Biochemist: The target is a DsrE family protein from Verrucomicrobiota: MVAMGASRAGFRGKPMPVGSRHLTSRARVAYLRVVSVPVRKLGLLLSCAVTEPGFRHGVRLAQAALAGGVDVYLYCIDDGVTGVRDPELQSLRGRGLKLYACAYGAHQRGLPVDDTAAYAGLTVVSDLIASTDRFVSFN

The starting binder is a nanobody: QVQLQESGGGLVQPGGSLRLSCAASGSISNAEFVGWYRQAPGKQREPVAISPLYGSPNYAEPVKGRFTISRDNAQNKVYLQMNSLKPEDTAVYYCWLAEPGSPRLSWGQGTQVTVSS

Backbone model:
Amino acid sequence: MVAMGASRAGFRGKPMPVGSRHLTSRARVAYLRVVSVPVRKLGLLLSCAVTEPGFRHGVRLAQAALAGGVDVYLYCIDDGVTGVRDPELQSLRGRGLKLYACAYGAHQRGLPVDDTAAYAGLTVVSDLIASTDRFVSFN
Amino acid sequence: QVQLQESGGGLVQPGGSLRLSCAASGSISNAEFVGWYRQAPGKQREPVAISPLYGSPNYAEPVKGRFTISRDNAQNKVYLQMNSLKPEDTAVYYCWLAEPGSPRLSWGQGTQVTVSS
């Protein structure tokens, strides 16, 4: 149904309302405008290795969100730091992706710290949770 | 943003010791991590030592048992004691820290360590 997102103060972390898949073309445009207004920033946390399906799922969600004009902040933590240099993920930086990686995780894995990501500490994750409209983790 | 400045580098013979110091422009008491990376000519910057705010320091395999990281929160300094130095330890050594909430690490400008007879 049409989400009254404009009237929903504190609309954070909420999924797209059920039923939107049956809208007409004109109603879909109006629905997308209403639903898109509350979601301007998406935070993603990737904790699984680049070889795991969850990593690729996270990259594909980031790609779709960027195409939809959403500001995307993606943090690679734990085993996810092994995927920082993934070519698909790196290409998204050219499309506006803000890519972060755990400095501790990189050190533990003997990985270099360079400009392939914004390497940071763990409190950046809590800041992203607090400052994004949706926050999703992939394990 | 805390600014970092390293000192204590220099030329030393194999088997010798050096103590690197990293002075911070502000409090490091809440820094999530403090650490050292090094970069030899033509190589990538590589990890050396890391000290979490709580817990034990961790060291890269080539330096275990020879290097010791410590911090002095009262004086806002991080140290790297380097013993039994080898020619392979020749590099520019960079101090770094992770401040809470900062989207990027703070890095020093580096101090040269040269191990040569």
């Amino acid at each position: 149904m049409v989400a009254m997102g404009a009237s929903r103060a504190g609309f954070r972390g909420k999924p797209m309302p059920v039923g939107s898949r049956h809208l007409t073309s004109r109603a879909r445009v109006a629905y997308l405008r209403v639903v898109s207004v509350p979601v301007r920033k998406l935070g993603l946390l990737l904790s699984c290795a680049v070889t795991e399906p969850g990593f690729r799922h996270g990259v594909r969600l980031a790609q779709a969100a960027l195409a939809g004009g959403v500001d995307v902040y993606l943090y690679c933590i734990d085993d996810g730091v092994t995927g920082v240099r993934d070519p698909e993920l790196q290409s998204l930086r050219g499309r506006g992706l803000k890519l972060y990686a755990c400095a501790y995780g990189a050190h533990q894995r003997g990985l270099p710290v360079d400009d392939t990501a914004a390497y940071a500490g763990l409190t950046v994750v809590s800041d992203l949770i607090a400052s994004t409209d949706r926050f999703v983790s992939f394990n | 943003q805390v600014q970092l400045q390293e000192s204590g580098g220099g030329l030393v013979q194999p088997g010798g010791s050096l103590r690197l110091s990293c002075a911070a422009s502000g409090s490091i008491s809440n820094a999530e991590f403090v650490g050292w990376y090094r970069q030899a000519p033509g190589k990538q910057r590589e990890p050396v030592a890391i000290s979490p705010l709580y817990g034990s320091p961790n060291y890269a395999e080539p330096v275990k048992g020879r290097f010791t990281i410590s911090r002095d929160n009262a004086q806002n300094k991080v140290y790297l004691q380097m013993n039994s130095l080898k020619p392979e330890d020749t590099a520019v050594y960079y101090c770094w820290l992770a401040e809470p909430g900062s989207p990027r690490l703070s890095w020093g400008q580096g101090t040269q360590v040269t191990v040569s007879s």

Where do they meet?

Structural biologist: Every structure and binding outcome here is computed, and none is measured. Numbering runs sequentially along each chain, without an antibody scheme.

The target presents one helix carrying Ala103, Tyr104 and His107, another running from Leu122 to Asp127, a strand around Tyr119 and a loop around Val113. The binder's framework covers that loop. Its Phe33, Ile50 and Trp96 face the first helix, while its Glu32 and the tip of CDR3 face the second.

Biochemist: Call the best design so far the baseline. Is N58K a gain-of-affinity edit?

Structural biologist: No, predicted affinity falls sharply. Binder Asn58, in CDR2, only grazes target His107 and Gln108, yet the lysine mutant has no reliable placement. A longer, charged side chain may fit poorly beside that helix, though such light contacts hardly explain so large a loss.

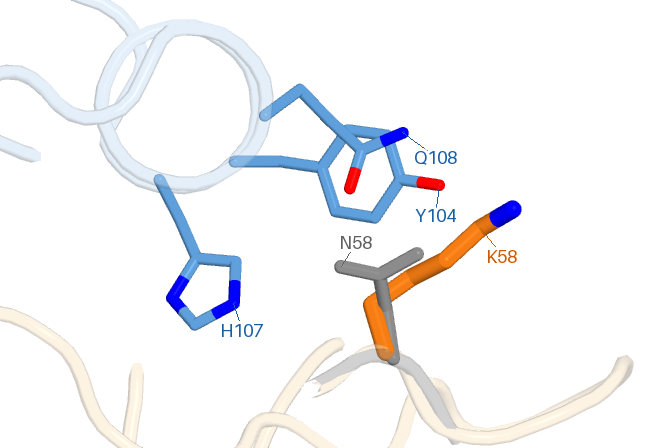
N58K overlaid on the earlier pose, with the old side chain gray, the new one orange, and target Tyr104, His107 and Gln108 blue. Throughout, dashed lines are the polar contacts of just the one model drawn; some don't hold up in repeat predictions, and the text doesn't count them.

Biochemist: Relative to the baseline, is I50L+P100S+S102P+L105F tighter or looser?

Structural biologist: Much looser, by prediction. In the baseline, binder Ile50 rests against target Tyr104 and His107, and binder Leu105 against target Ala103, Tyr119 and Ala120. The mutant reshapes both hydrophobic side chains and moves a proline within CDR3, possibly bending the loop differently. No convincing complex forms, and no single edit can be blamed.

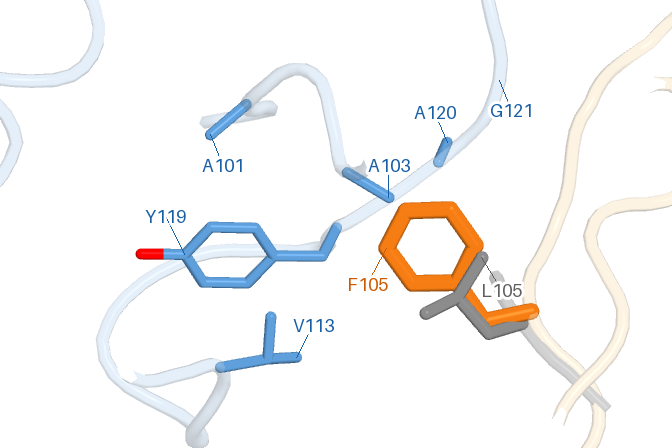
L105F overlaid on the earlier pose, near target Ala103, Tyr119 and Ala120.

Biochemist: How does I50Y+N58T+R104L stack up against the baseline?

Structural biologist: Far behind it in predicted binding, with its placement uncertain. Binder Asn58 and Arg104 make only glancing contacts, whereas Ile50 sits against the target's first helix. Tyrosine could crowd that spot, but the three effects cannot be separated.

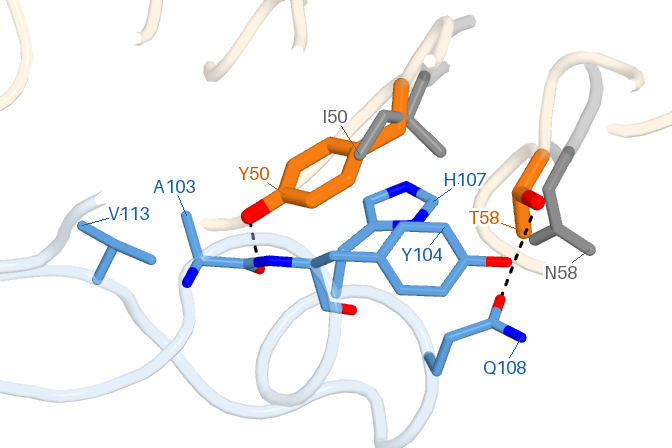
I50Y and N58T beside target Tyr104, His107 and Gln108.

Biochemist: Would ordering E32Y+E99R+L105I give me a better binder?

Structural biologist: No, expect a much worse one. Binder Glu32 hydrogen-bonds to target Thr123 and to the backbone of Leu122 and Thr123. A carboxylate suits the start of a helix, and tyrosine probably cannot reproduce those bonds. The mutant also reverses the charge at binder position 99 and shifts the branching at 105, so why it fails to dock convincingly remains open.

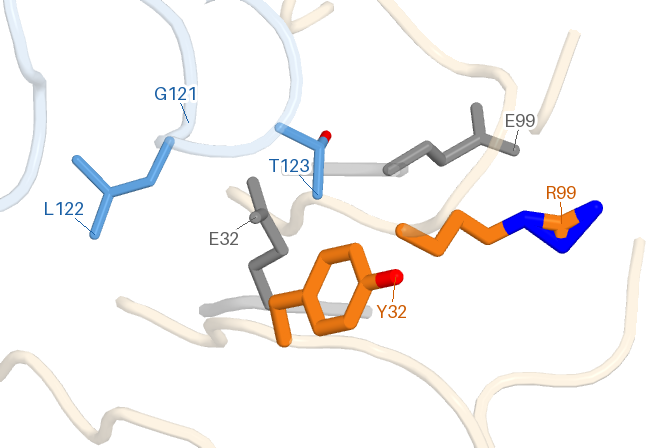
E32Y and E99R overlaid on the earlier pose, near target Gly121, Leu122 and Thr123.

Biochemist: Is I50S worse at binding than the baseline?

Structural biologist: Yes, it is predicted to be worse. Binder Ile50 offers a nonpolar surface to the rings of target Tyr104 and His107. Small, polar serine presumably leaves them poorly covered, although there is no dependable complex to inspect.

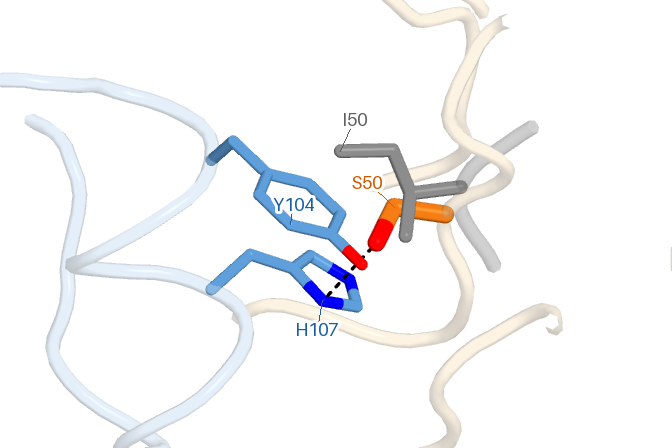
I50S beside target Tyr104 and His107.

Biochemist: Tell me whether G101R leaves binding better or worse.

Structural biologist: Better, in the prediction. Binder Gly101 contributes a backbone hydrogen bond to target Thr123. Arginine keeps it, lies against target Asp127 and forms a salt bridge with it. Reaching farther along this helix probably explains the gain. This mutant replaces the starting design as the baseline.

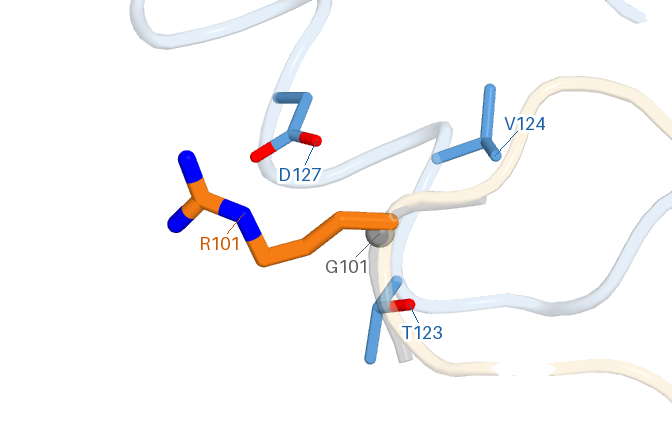
G101R beside target Thr123, Val124 and Asp127.

Biochemist: Is F33Y a gain-of-affinity edit?

Structural biologist: Yes, computed affinity improves. Like phenylalanine, binder Tyr33 lies against target Tyr104 and Gly121, though it gives up Leu122. Elsewhere, binder Pro103 gains contact with target Tyr100, while binder Glu32 and Leu105 lose packing against target Leu122 and Ala120, respectively. The hydroxyl makes no evident hydrogen bond to the target, so a small resettling may be responsible. The edit carries forward.

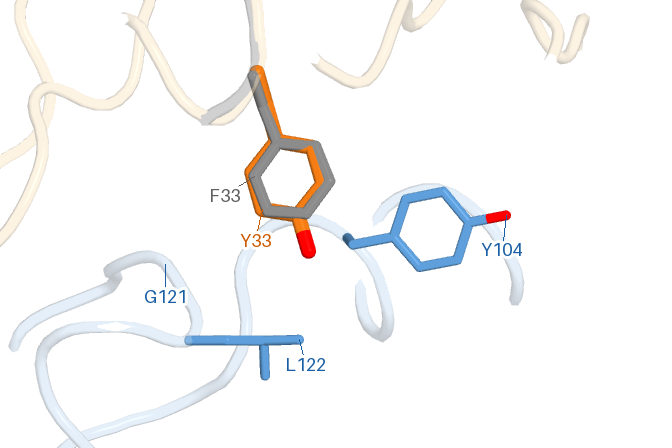
F33Y beside target Tyr104, Gly121 and Leu122.

Biochemist: Is Y59M+P100R+R104G tighter or looser than that baseline?

Structural biologist: Tighter, as modelled. Binder Gly104 makes a backbone-to-backbone hydrogen bond with target Tyr119, which arginine only brushes; glycine's flexibility may let CDR3 approach the strand. Binder Arg100 leans more firmly on target Thr123 than proline does, and Met59 stays marginal.

Binder Asn58 also gains hydrogen bonds to target His107, and binder Tyr33 replaces Leu105 against target Ala103. In exchange, target Thr123 loses its packing with binder Glu32 and its bond to the binder's Arg101 backbone. All three edits enter the baseline, with individual credit unresolved.

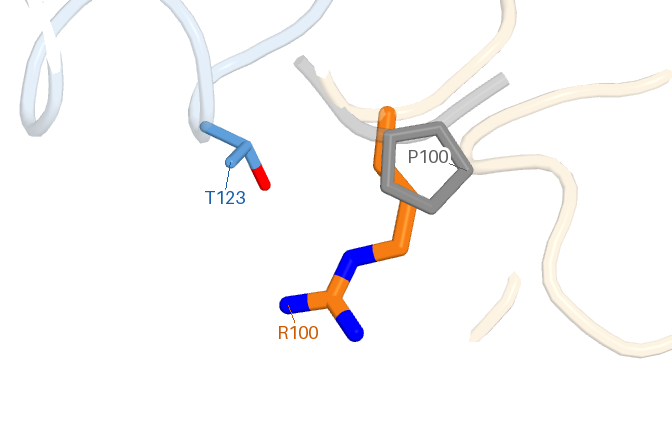
P100R beside target Thr123.

Biochemist: How does Y33K+I50G+G104R stack up?

Structural biologist: Far behind the baseline in predicted binding. It removes the binder's Tyr33 ring and Ile50 side chain, both partners of target Tyr104, and replaces the glycine bonded to target Tyr119. Any of these could explain why the mutant finds no settled position.

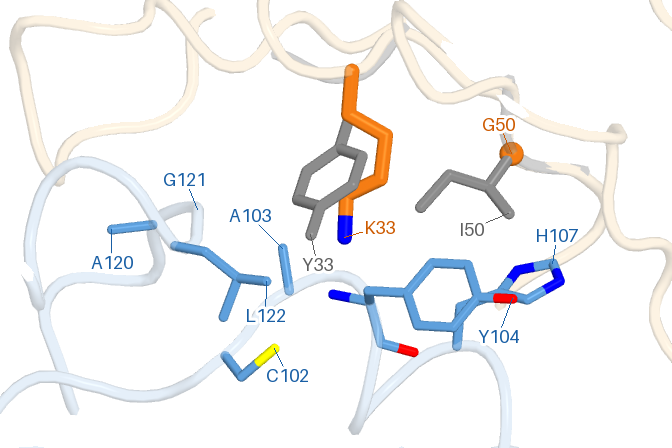
Y33K and I50G overlaid on the earlier pose, near target Ala103, Tyr104, His107 and Gly121.

Biochemist: Would ordering Y33A give me a better binder?

Structural biologist: No, a much worse one is predicted. Binder Tyr33 spans target Ala103, Tyr104 and Gly121. Alanine yields no trustworthy complex, suggesting that a methyl group is too small for this space.

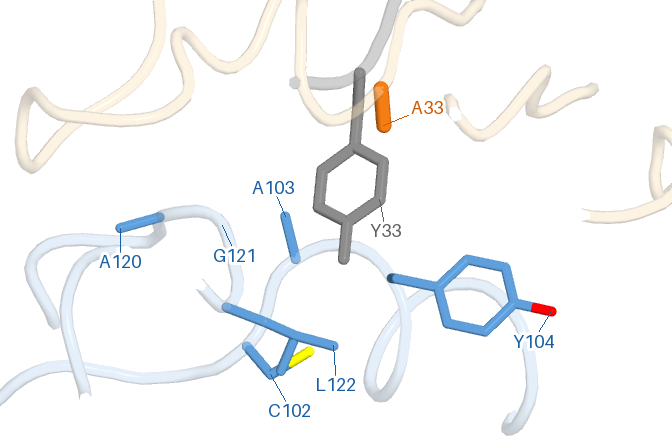
Y33A beside target Ala103, Tyr104 and Gly121.

Biochemist: Is Y33F worse at binding than the baseline?

Structural biologist: Yes, computed binding is worse. Binder Phe33 keeps target Tyr104 and Gly121 but loses Ala103. Only the hydroxyl differs, so its extra reach or polarity appears useful, consistent with the earlier comparison. The baseline keeps tyrosine.

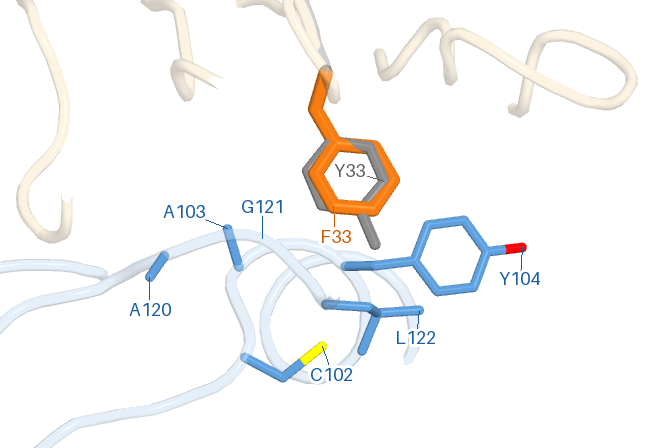
Y33F beside target Ala103, Tyr104 and Gly121.

Biochemist: Tell me whether Y33I+W96Y+R101F+L105W leaves binding better or worse.

Structural biologist: Far worse, by prediction, with no clear docking arrangement. Phenylalanine cannot keep binder Arg101's salt bridge to target Asp127. Binder Tyr33 and Trp96, both against target Ala103, become smaller, while binder Leu105, against target Tyr119, becomes much bulkier. Gaps, crowding and lost charge could all contribute.

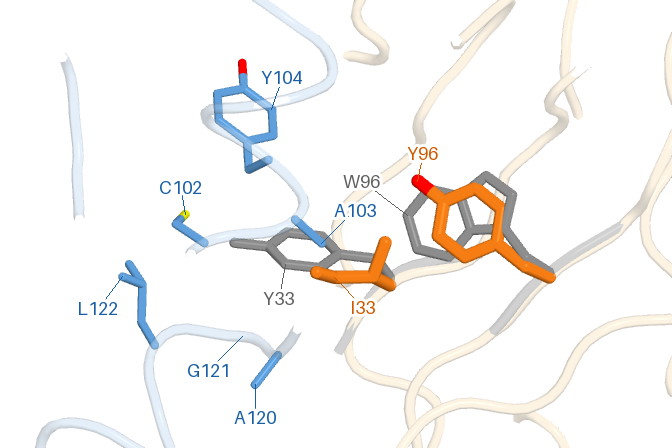
Y33I and W96Y overlaid on the earlier pose, near target Ala103, Tyr104 and Gly121.

Biochemist: Does Y33L+Y54R+R100P+R101Y gain affinity?

Structural biologist: Yes, predicted affinity improves. Binder Tyr101 gives up the salt bridge but lies along target Thr123 and Asp127 and regains the backbone bond to Thr123. That threonine also keeps contact with binder position 100, now proline again, and recovers packing with binder Glu32.

Binder Leu33 only skims the patch that tyrosine covers, and position 54 has no consistent target contact before or after. A better fit around target Thr123 is therefore plausible, though no edit is isolated. All four join the baseline.

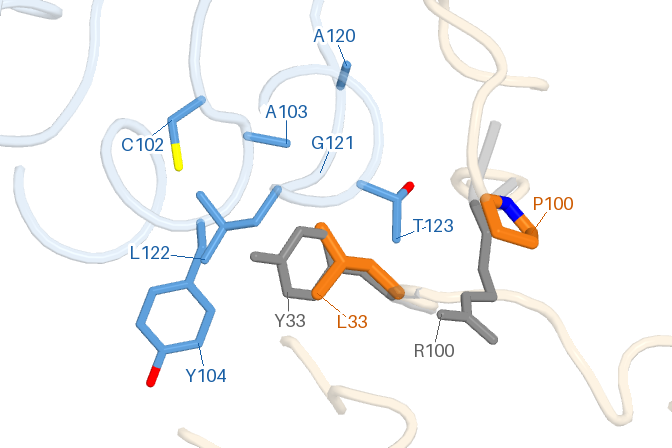
Y33L and R100P beside target Ala103, Tyr104, Gly121 and Thr123.

Biochemist: Is I50P+N58L+W96V+S102D tighter or looser?

Structural biologist: Much looser in the prediction, and not reliably placed. Leucine cannot make binder Asn58's side-chain hydrogen bond to target His107, proline may distort the binder's strand at 50, and valine has far less reach toward target Ala103 than binder Trp96. S102D also adds charge near target Val124. Their shares of the loss are unknown.

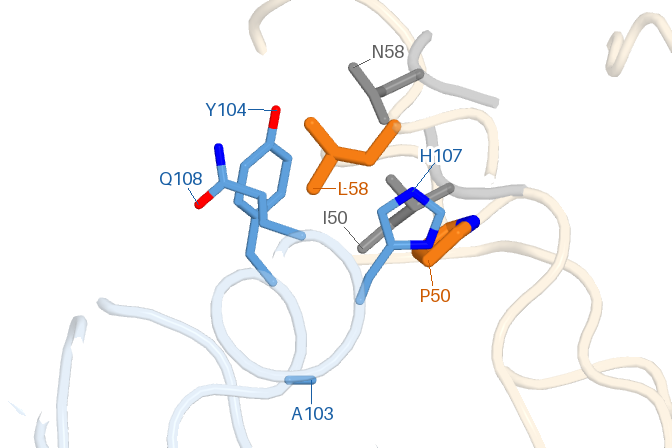
N58L and I50P overlaid on the earlier pose, near target Tyr104, His107 and Gln108.

Biochemist: How does Y101A stack up against the baseline?

Structural biologist: Far behind on modelled binding. Binder Ala101 merely brushes target Thr123, Val124 and Asp127, losing both tyrosine's packing and the backbone hydrogen bond. The large side chain appears to help seat this version of CDR3 on the helix.

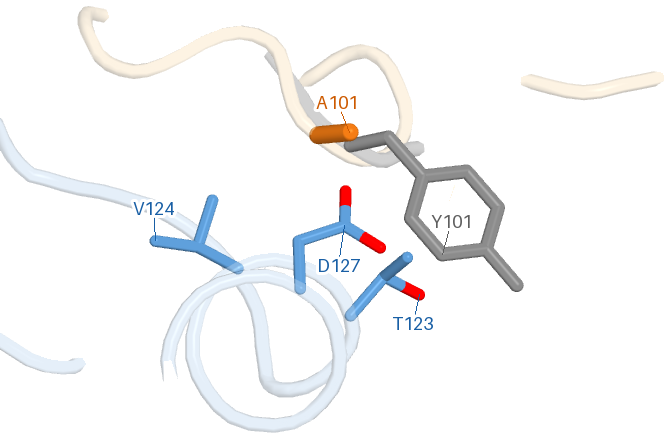
Y101A beside target Thr123, Val124 and Asp127.

Biochemist: Would ordering L33S+Y101W+G104L+L105E give me a better binder?

Structural biologist: No, expect a far worse one. Binder Leu105's contact with target Ala103 and Tyr119 would have to accommodate a charge, and leucine at binder 104 could hinder the backbone bond to the strand. The binder also shrinks at 33 and grows at 101. With no credible complex, the cause stays uncertain.

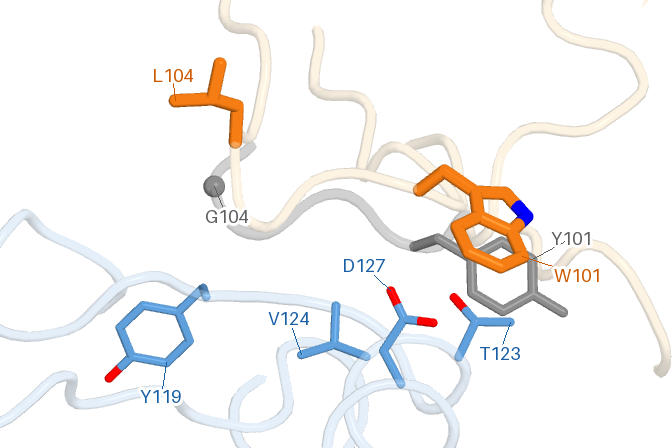
Y101W and G104L overlaid on the earlier pose, near target Tyr119, Thr123 and Asp127.

Biochemist: Is L105F alone worse at binding than the baseline?

Structural biologist: Yes, it is predicted to be much worse. Binder Leu105 fits against target Ala103 and Tyr119. Phenylalanine is also hydrophobic, yet the mutant lacks a well-defined pose, suggesting that its broad, rigid ring does not fit there.

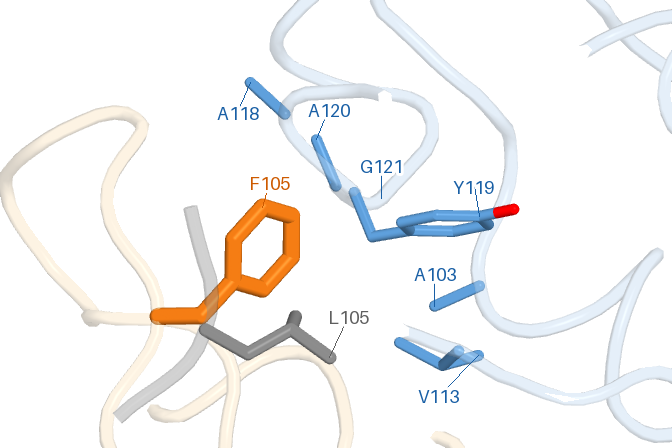
L105F overlaid on the earlier pose, near target Ala103, Val113 and Tyr119.

Biochemist: Tell me whether L105S leaves binding better or worse.

Structural biologist: Far worse, as computed. Binder Ser105 keeps no consistent hold on target Ala103, Tyr119 or anything else, and the nanobody adopts a different pose. The position seems to need both leucine's shape and its nonpolar surface.

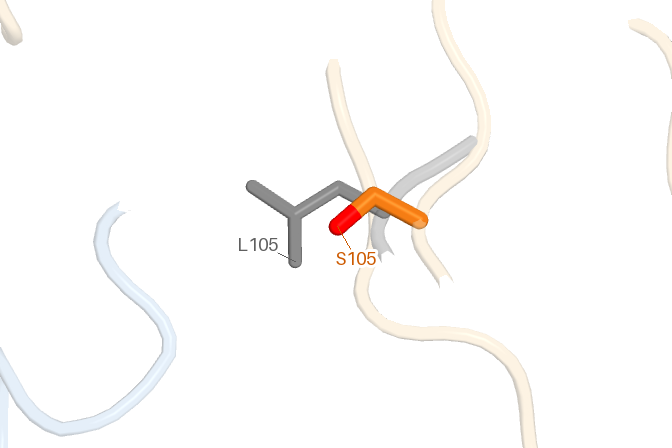
L105S with the old binder overlaid on the new pose, and no target residue close enough to draw.

Biochemist: Which design comes out best overall?

Structural biologist: The one carrying F33L+Y54R+Y59M+G101Y+R104G relative to the start. It has a confidently modelled interface and far better predicted binding: QVQLQESGGGLVQPGGSLRLSCAASGSISNAELVGWYRQAPGKQREPVAISPLRGSPNMAEPVKGRFTISRDNAQNKVYLQMNSLKPEDTAVYYCWLAEPYSPGLSWGQGTQVTVSS

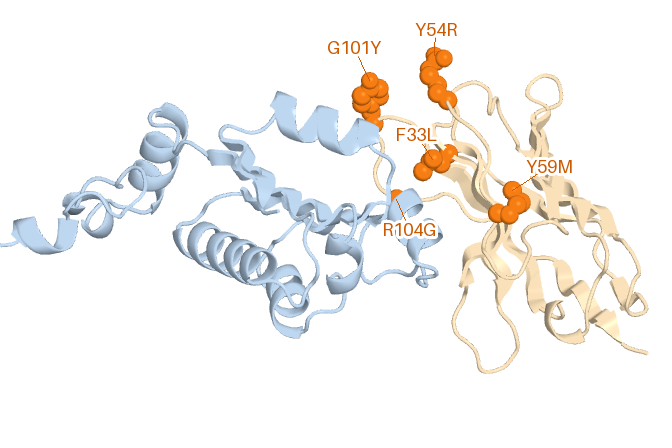
The whole final complex, with the target pale blue, the binder pale orange and side chains that differ from the start as orange spheres.

Biochemist: So what does this target want from a binder?

Structural biologist: The predictions favor a large side chain at binder 101 that reaches along target Thr123 to Asp127: arginine beats glycine, and tyrosine far outdoes alanine. They also favor binder Leu105 against target Ala103 and Tyr119, nonpolar binder Ile50 against target Tyr104 and His107, and binder Asn58 hydrogen-bonding to that histidine. At binder 33, tyrosine beats phenylalanine and alanine, while leucine is tolerated alongside other edits.

Binder Glu32 at the start of the target's second helix, binder Gly104 against the strand and binder Trp96 on target Ala103 look useful, although no single edit tests them. The same holds for the binder's Tyr37 and Trp107 on the target loop.

The predictions argue against alanine at binder 33 or 101, serine at 50 or 105, lysine at 58 and phenylalanine at 105. Changing several of these contact residues at once usually costs the modelled pose.